# Designing a nanobody against a bacterial HTH cro/C1-type domain-containing protein

Target, an HTH cro/C1-type domain-containing protein: MQAKDKKQEFIQAFGRVIKKLREESKRSARSISYEINLSKTTLLLAETGKLDPQITTFCKISEAFYIPPDKLLKMVYEELPKDWTIVD

Starting nanobody, numbered sequentially rather than by an antibody scheme: QVQLQESGGGLVQAGGSLRLSCAASGRTDSIHAMGWFRQAPGKEREFVATIIWIGGFTYYTDSVKGRFTISRDNAKNTVYLQMNSLKPDDTAVYYCAAGGRIGYRFSREDYYAYWGQGTQVTVSS

A model of the two together, with the target as the first chain:
């Protein structure tokens, strides 16, 4: 029986959400990363599902898009299947 | 250089409805939030509602939740405040505000760079 990679599913959902937000904002990854003191590479890795961000990085990204961090987290769960959980 | 023009204010009896509009003109490409504040006589100006361009998220002060709805048109530079079940306590000058800083402190006045001149809303008992 193969174990689900719940961590990767979450990171990919997060990446999809923030990529959509950045494209909608019409701001470059360089501009956003500069404003929140992240490298452009870090932001692009997050958008492509290759970064598990520290909680403070999550909050910085949320604030770059004018969103309270709790709402960003809700958007990530809306990108996951209904009743998805990280622990099970 | 953004200019904001409010309209739709007026006199209405308690329980009634009004719809405020705010049109933004000028260099609007930097606007990512627009909202409404109000100032009753003898009181400080207070946050009412805001809408964020990204995601269309809306936020309300508690006293108007369920009664007021903020929205924007798909043409992008006009926001509306639908005010239902109006009470005398809603009497105020309503100001449109636009712009915003990075972050989510949209209930603060210093979040917004541009302000309209206000429209009077009077709710009689």
């Amino acid at each position: 029986m193969q174990a689900k990679d719940k961590k990767q599913e979450f990171i990919q959902a997060f990446g999809r959400v923030i990529k959509k937000l950045r494209e909608e904002s019409k701001r470059s990854a360089r501009s956003i990363s500069y404003e929140i003191n992240l490298s452009k590479t870090t932001l692009l890795l997050a958008e492509t599902g290759k970064l598990d961000p520290q909680i403070t990085t999550f909050c910085k990204i949320s604030e770059a898009f004018y969103i309270p961090p709790d709402k960003l987290l809700k958007m990530v769960y809306e990108e996951l299947p209904k009743d998805w959980t990280i622990v099970d | 250089q953004v200019q904001l023009q409010e309209s739709g204010g007026g006199l209405v009896q308690a329980g009634g409805s009004l719809r405020l509009s705010c049109a933004a003109s000028g260099r609007t490409d930097s606007i990512h939030a627009m909202g409404w504040f109000r100032q009753a006589p003898g009181k400080e100006r207070e946050f009412v509602a805001t809408i964020i361009w990204i995601g269309g998220f809306t936020y309300y002060t508690d006293s108007v939740k369920g009664r007021f709805t903020i929205s924007r048109d798909n043409a992008k530079n006009t926001v509306y405040l639908q005010m239902n079940s109006l009470k005398p306590d809603d009497t105020a000058v309503y100001y449109c505000a636009a712009g915003g800083r990075i972050g989510y402190r949209f209930s603060r006045e210093d979040y917004y760079a541009y302000w309209g001149q206000g429209t009077q809303v009077t709710v009689s008992s």

None of these binders has been made or tested, and every structure and binding effect is a prediction.

## The CDR2 and CDR3 loops

Step 1. What is the verdict on G55T in CDR2: tighter, looser or the same binding?

Result: Predicted to be about the same. The binder's Gly55 makes a backbone hydrogen bond to target Glu24, whereas threonine rests against target Ile67. The binder also gains a contact between its Ile102 and target Ile36 and loses one between its Ile54 and target Leu21. These changes seem to cancel, and the starting design remains the incumbent, the best so far.

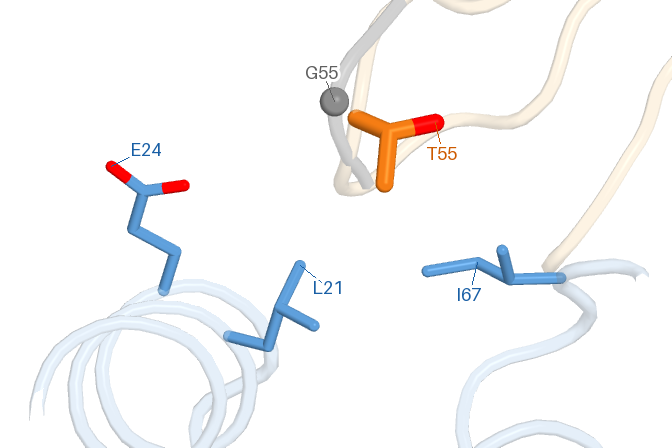
G55T near target Leu21, Glu24 and Ile67, with the old side chain in gray, the new in orange and target residues in blue. Only one of the repeated predictions is pictured each time, with dashes for its possible hydrogen bonds; a bond that most other predictions lack is treated as absent in the text.

Step 2. Are F57R in CDR2 and I102T in CDR3 likely to reinforce the interaction?

Result: No, they are predicted to undermine it, and both are dropped. In the incumbent, Phe57 lies against target Ile67, Lys71 and Met75, and Ile102 against target Glu35 and Ala64. The variant has no reliable pose. Arginine might be repelled by Lys71, and threonine offers less nonpolar surface, but their effects cannot be separated.

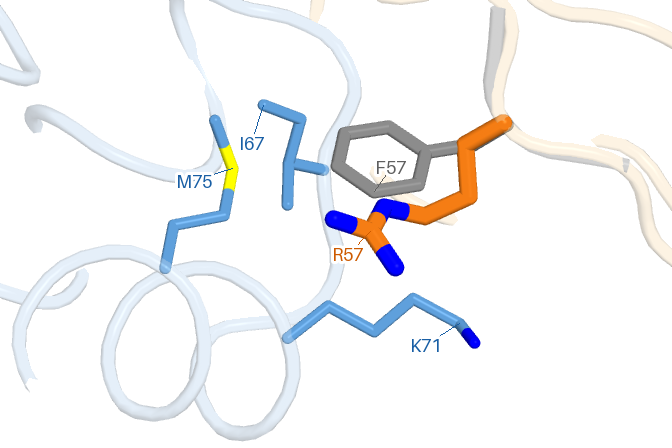
F57R, laid onto the incumbent's pose, with target Ile67, Lys71 and Met75.

Step 3. Is I102K alone a help, a hindrance or neither for binding?

Result: A predicted hindrance, so Ile102 stays. Lysine might seem a natural partner for target Glu35, but the model cannot place this variant with confidence. A long, charged side chain may be a poor replacement for compact nonpolar contact beside target Ala64.

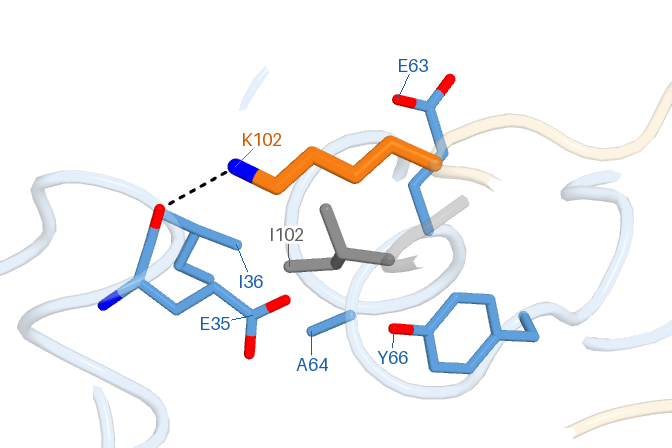
I102K with target Glu35, Ile36, Glu63, Ala64 and Tyr66.

## CDR1 and CDR2

Step 4. With A33Y in CDR1 and I54L in CDR2, is binding tighter, looser or the same?

Result: Tighter, by prediction, and the pair enters the incumbent. Ala33 has no lasting contact with the target, while Tyr33 reaches target Tyr66, as the binder's Phe106 now does too. Leu54 keeps isoleucine's contacts with target Leu21, Ser25 and Phe65 and trades Tyr66 for Glu24.

The binder gives up the hydrogen bonds from His32 to Tyr66 and from Gly55 to Glu24, along with Tyr59's contact with target Lys71. Better packing plausibly outweighs these losses, though this step cannot divide the credit between the substitutions.

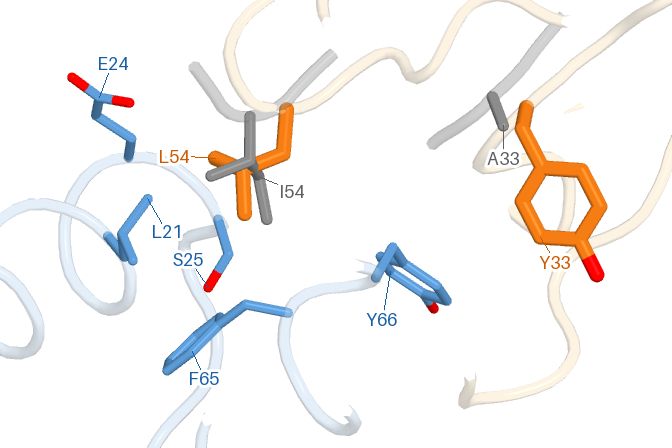
A33Y and I54L with target Leu21, Glu24, Ser25, Phe65 and Tyr66.

Step 5. Is F57S in CDR2 likely to reinforce the interaction?

Result: Yes, it is predicted to, and Ser57 is carried forward. The phenylalanine's packing against target Ile67, Lys71 and Met75 gives way to a hydrogen bond from serine to Lys71, and the binder's Tyr59 leaves target Pro68. A small, neutral partner for the lysine apparently serves better than a large ring, even though it touches less of the target.

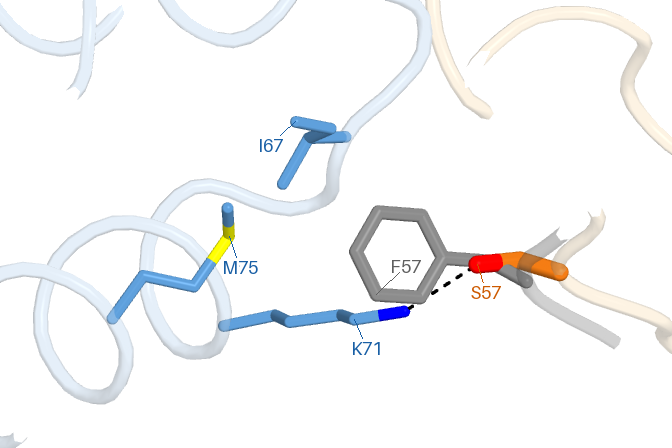
F57S with target Ile67, Lys71 and Met75.

## CDR3 and position 54

Step 6. Do R101P and I102L in CDR3 help binding, hinder it or do neither?

Result: They are predicted to hinder it greatly, and neither is kept. The incumbent's Arg101 only grazes target Tyr66, while its Ile102 meets target Glu35 and Ala64. No dependable pose emerges for the variant. Proline could distort the loop, or leucine could fit badly, and the two possibilities remain entangled.

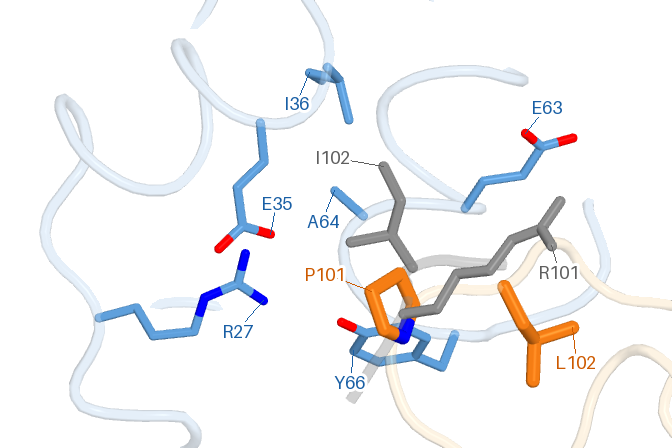
R101P and I102L with target Arg27, Glu35, Ile36, Glu63, Ala64 and Tyr66.

Step 7. Does G100I in CDR3 make binding tighter, looser or the same?

Result: Much looser in the prediction, so Gly100 stays. The glycine's backbone forms a hydrogen bond with target Tyr66, which isoleucine hardly reaches. Glycine allows close approach and unusual backbone angles, so a bulky, branched replacement probably crowds or reshapes the loop.

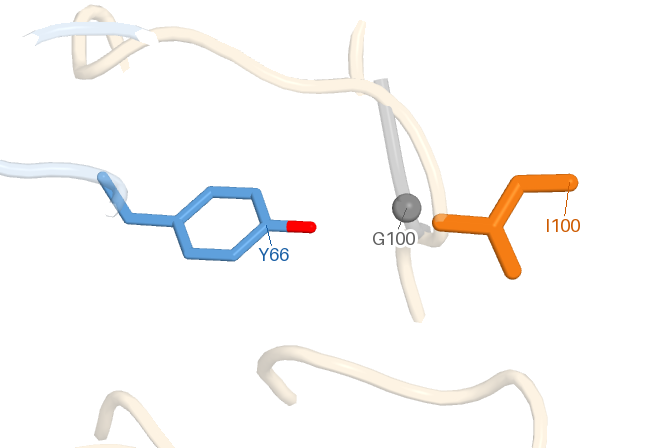
G100I with target Tyr66.

Step 8. Are L54I in CDR2 and I102F in CDR3 likely to reinforce the interaction?

Result: No, they are expected to undermine it severely, and the incumbent stands. Phe102 keeps the contacts with target Glu35 and Ala64 and adds Arg27, Ile36 and Tyr66. Ile54 holds on to target Leu21 and Ser25 but loses Glu24 and Phe65. Either substitution could be responsible, but touching more of the target evidently does not guarantee a better design.

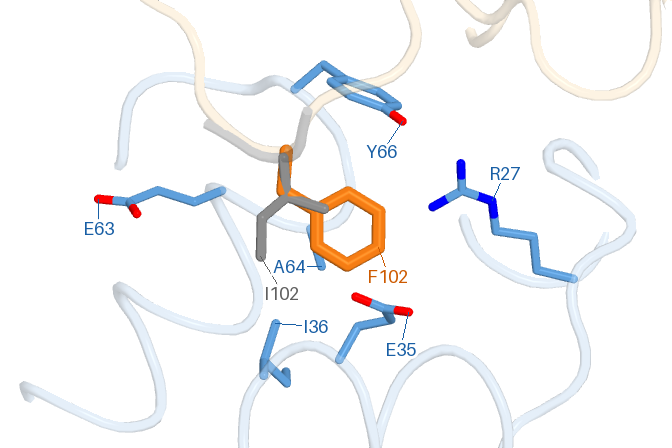
I102F with target Arg27, Glu35, Ile36, Glu63, Ala64 and Tyr66.

Step 9. Is L54Q in CDR2 a help, a hindrance or neither?

Result: A predicted hindrance, and Leu54 stays. Glutamine makes a hydrogen bond to the backbone of target Leu21 and still lies against Glu24 and Ser25, but it loses the packing on Leu21 and Phe65. The new bond seems a poor return for nonpolar contact with those two hydrophobic residues.

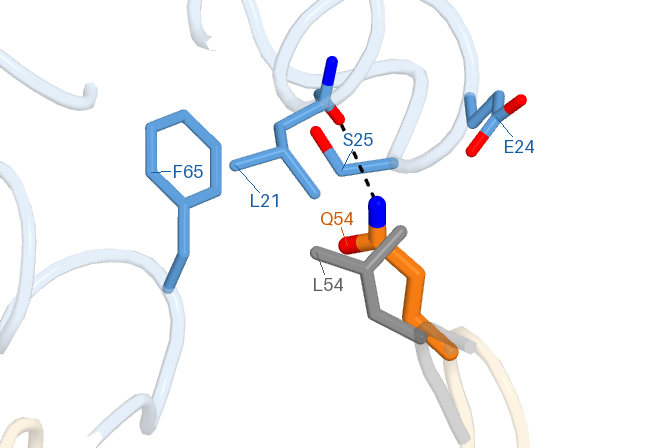
L54Q with target Leu21, Glu24, Ser25 and Phe65.

Step 10. What about R101T in CDR3: tighter, looser or the same?

Result: Looser, as computed, so it is discarded. Arginine and threonine both merely brush target Tyr66, so the contacts do not explain the loss. The cause may be the missing charge or the effect of a short, branched side chain on the loop.

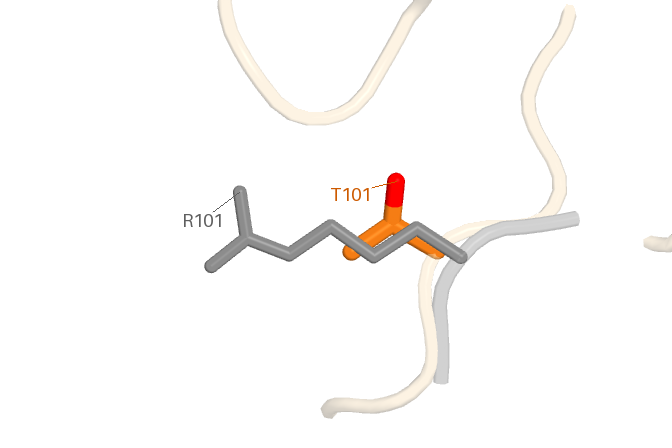
R101T, with no target residue close enough to be drawn.

Step 11. Is R101K likely to reinforce the interaction?

Result: No, it is predicted to leave it about as it is, and Arg101 is retained. Lysine also skims target Tyr66, and it preserves the positive charge and much of the length, which may be what this position needs. The binder's Gly100 loses its hydrogen bond to Tyr66 at little apparent cost, suggesting that the trouble with G100I goes beyond that bond.

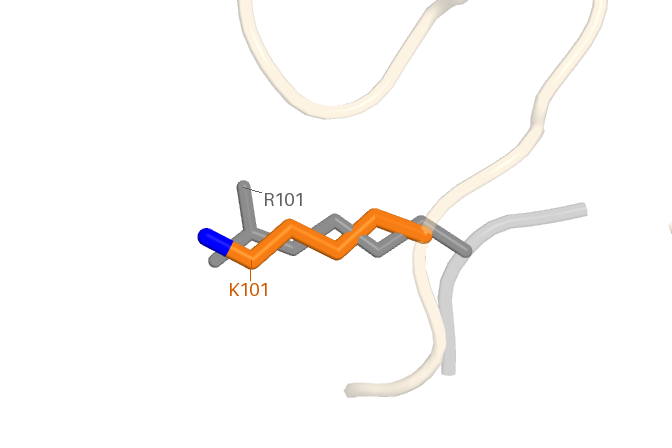
R101K, with no target residue near enough to appear.

Step 12. Are I102K and Y104M in CDR3 a help, a hindrance or neither?

Result: A major hindrance in the prediction, and both are rejected. The incumbent's Ile102 touches target Glu35 and Ala64, and its Tyr104 spreads across target Glu63, Ile67, Pro68 and Pro69. The variant cannot be positioned reliably. Aromatic rings pack well against prolines, so flexible methionine may add to the damage, but I102K is already unfavorable alone in an earlier design.

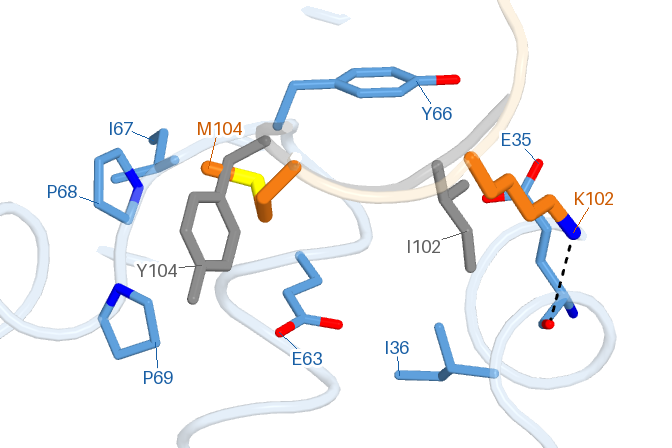
I102K and Y104M with target Glu35, Ile36, Glu63, Tyr66, Ile67, Pro68 and Pro69.

Step 13. With L54I in CDR2 and R108P in CDR3, is binding tighter, looser or the same?

Result: Predicted to be far looser, so the incumbent is unchanged. Its Leu54 sits against target Leu21, Glu24, Ser25 and Phe65, while its Arg108 has no persistent contact. The variant's pose is uncertain. Proline could disturb CDR3 without touching the target, though this pair does not isolate that effect.

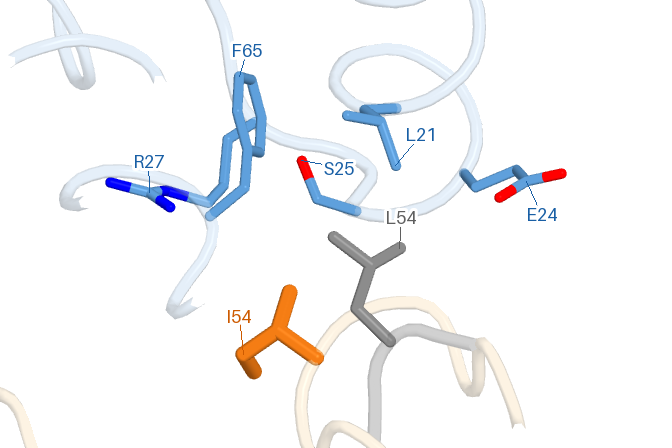
L54I with target Leu21, Glu24, Ser25, Arg27 and Phe65.

Step 14. Is L54I alone likely to reinforce the interaction?

Result: No, it is predicted to undermine it, and Leu54 stays. Isoleucine keeps target Ser25 and picks up Tyr66, but loses Leu21, Glu24 and Phe65. The two side chains are isomers, so shape is the likely reason: leucine branches farther from the backbone and appears to fit better here. The loss is smaller than in steps 8 and 13, suggesting that I102F and R108P each add harm.

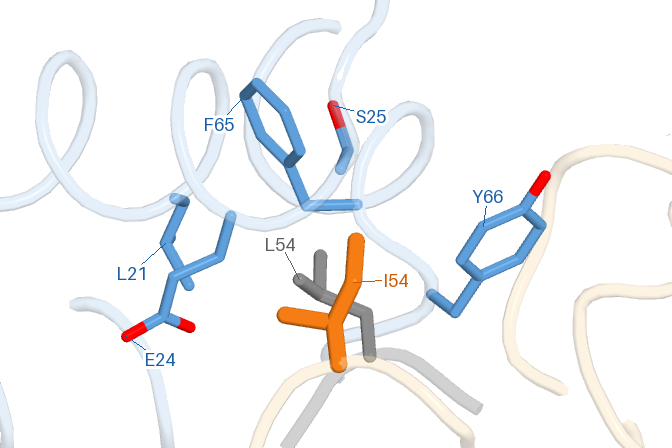
L54I with target Leu21, Glu24, Ser25, Phe65 and Tyr66.

Step 15. Is I102P in CDR3 a help, a hindrance or neither?

Result: A predicted help, and Pro102 joins the incumbent. Isoleucine's contacts with target Glu35 and Ala64 are replaced by one with target Ile36. Proline is compact and nonpolar, and its ring restricts the backbone. It may steady the loop in a suitable shape, something the threonine, lysine, leucine and phenylalanine tried here cannot do in the same way.

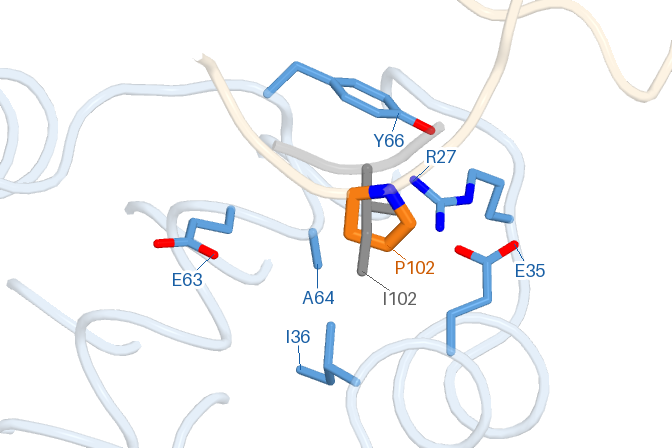
I102P with target Arg27, Glu35, Ile36, Glu63, Ala64 and Tyr66.

## CDR1 and target Tyr66

Step 16. Does H32L in CDR1 make binding tighter, looser or the same?

Result: Much looser, according to the model, so His32 stays. Both side chains contact target Tyr66, and the binder's Tyr59 even gains a hydrogen bond to that residue's backbone. However, the binder's Leu54 loses target Glu24 and Phe65. Histidine's flat ring may help seat the nanobody so that CDR2 can make those contacts.

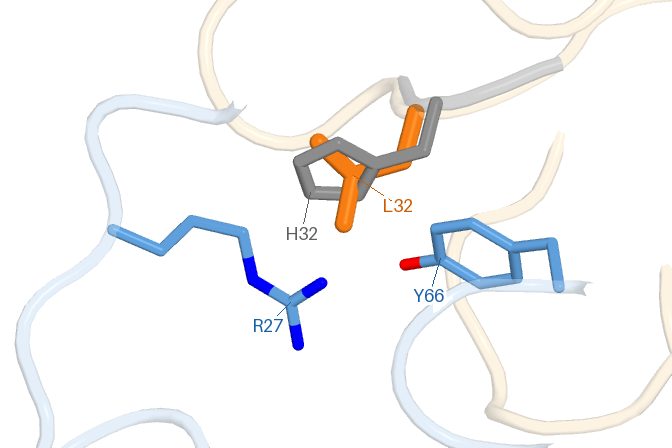
H32L with target Arg27 and Tyr66.

Step 17. Is Y33I in CDR1 likely to reinforce the interaction?

Result: No, it is predicted to undermine it badly, and Tyr33 stays. Isoleucine still touches target Tyr66, but the binder's Leu54 again loses target Phe65. A broad aromatic ring probably fits against Tyr66 in a way that a branched aliphatic group cannot, with consequences for the neighboring loop.

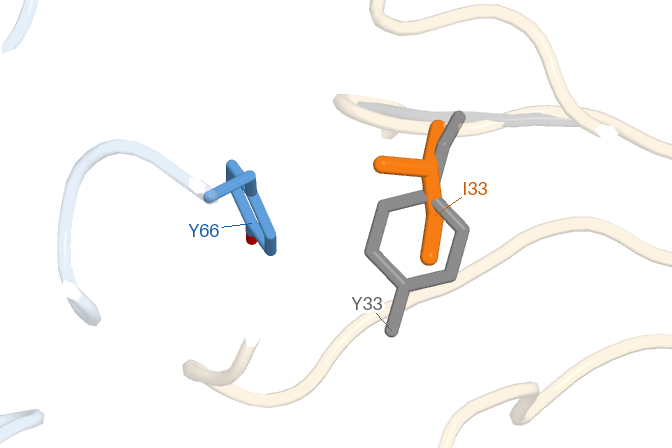
Y33I with target Tyr66.

## What this target wants from a binder

The best design is the incumbent from step 15, carrying A33Y, I54L, F57S and I102P. It is predicted to bind far better than the starting nanobody, with a confidently modelled interface.

Final sequence: QVQLQESGGGLVQAGGSLRLSCAASGRTDSIHYMGWFRQAPGKEREFVATIIWLGGSTYYTDSVKGRFTISRDNAKNTVYLQMNSLKPDDTAVYYCAAGGRPGYRFSREDYYAYWGQGTQVTVSS

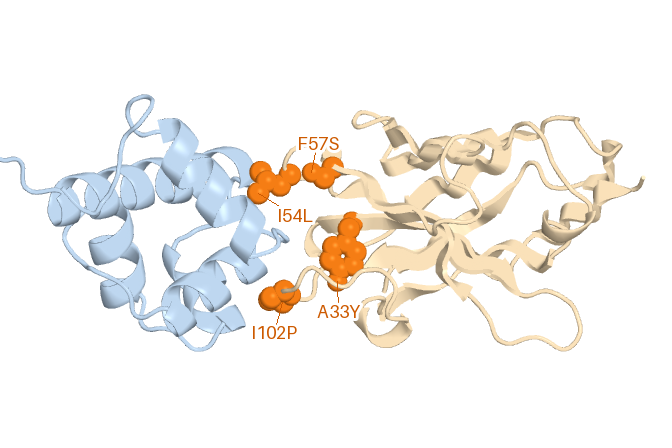
The final complex, with the target in pale blue, the binder in pale orange and side chains that differ from the start as orange spheres.

The predictions favor a binder built around the target's loop residue Tyr66. The binder's His32, Tyr33, Ile52 and Phe106 surround it, and the backbone of Gly100 forms a hydrogen bond to it. Rings are preferred at 32 and 33, and glycine at 100.

In CDR2, they favor leucine at 54, which in the final design meets the target's helical residues Glu24, Ser25 and Phe65. Its contact with Phe65 disappears in several poorer variants. At 57, a small polar serine bonding to target Lys71 beats phenylalanine.

In CDR3, they favor a long, positive side chain at 101 and proline at 102, against target Ile36. The binder's Gly103 makes a backbone-to-backbone hydrogen bond with target Glu63, and its Tyr104 covers target Glu63, Ile67, Pro68 and Pro69. Both look worth keeping, although neither is varied alone.

The predictions disfavor branched aliphatic side chains at 32, 33 and 100, glutamine or isoleucine at 54, threonine at 101 and lysine at 102. Phenylalanine at 102 and proline at 101 or 108 are also suspect, though they appear only in pairs. Overall, side-chain shape and loop fit seem to matter more to this target than the number of contacts.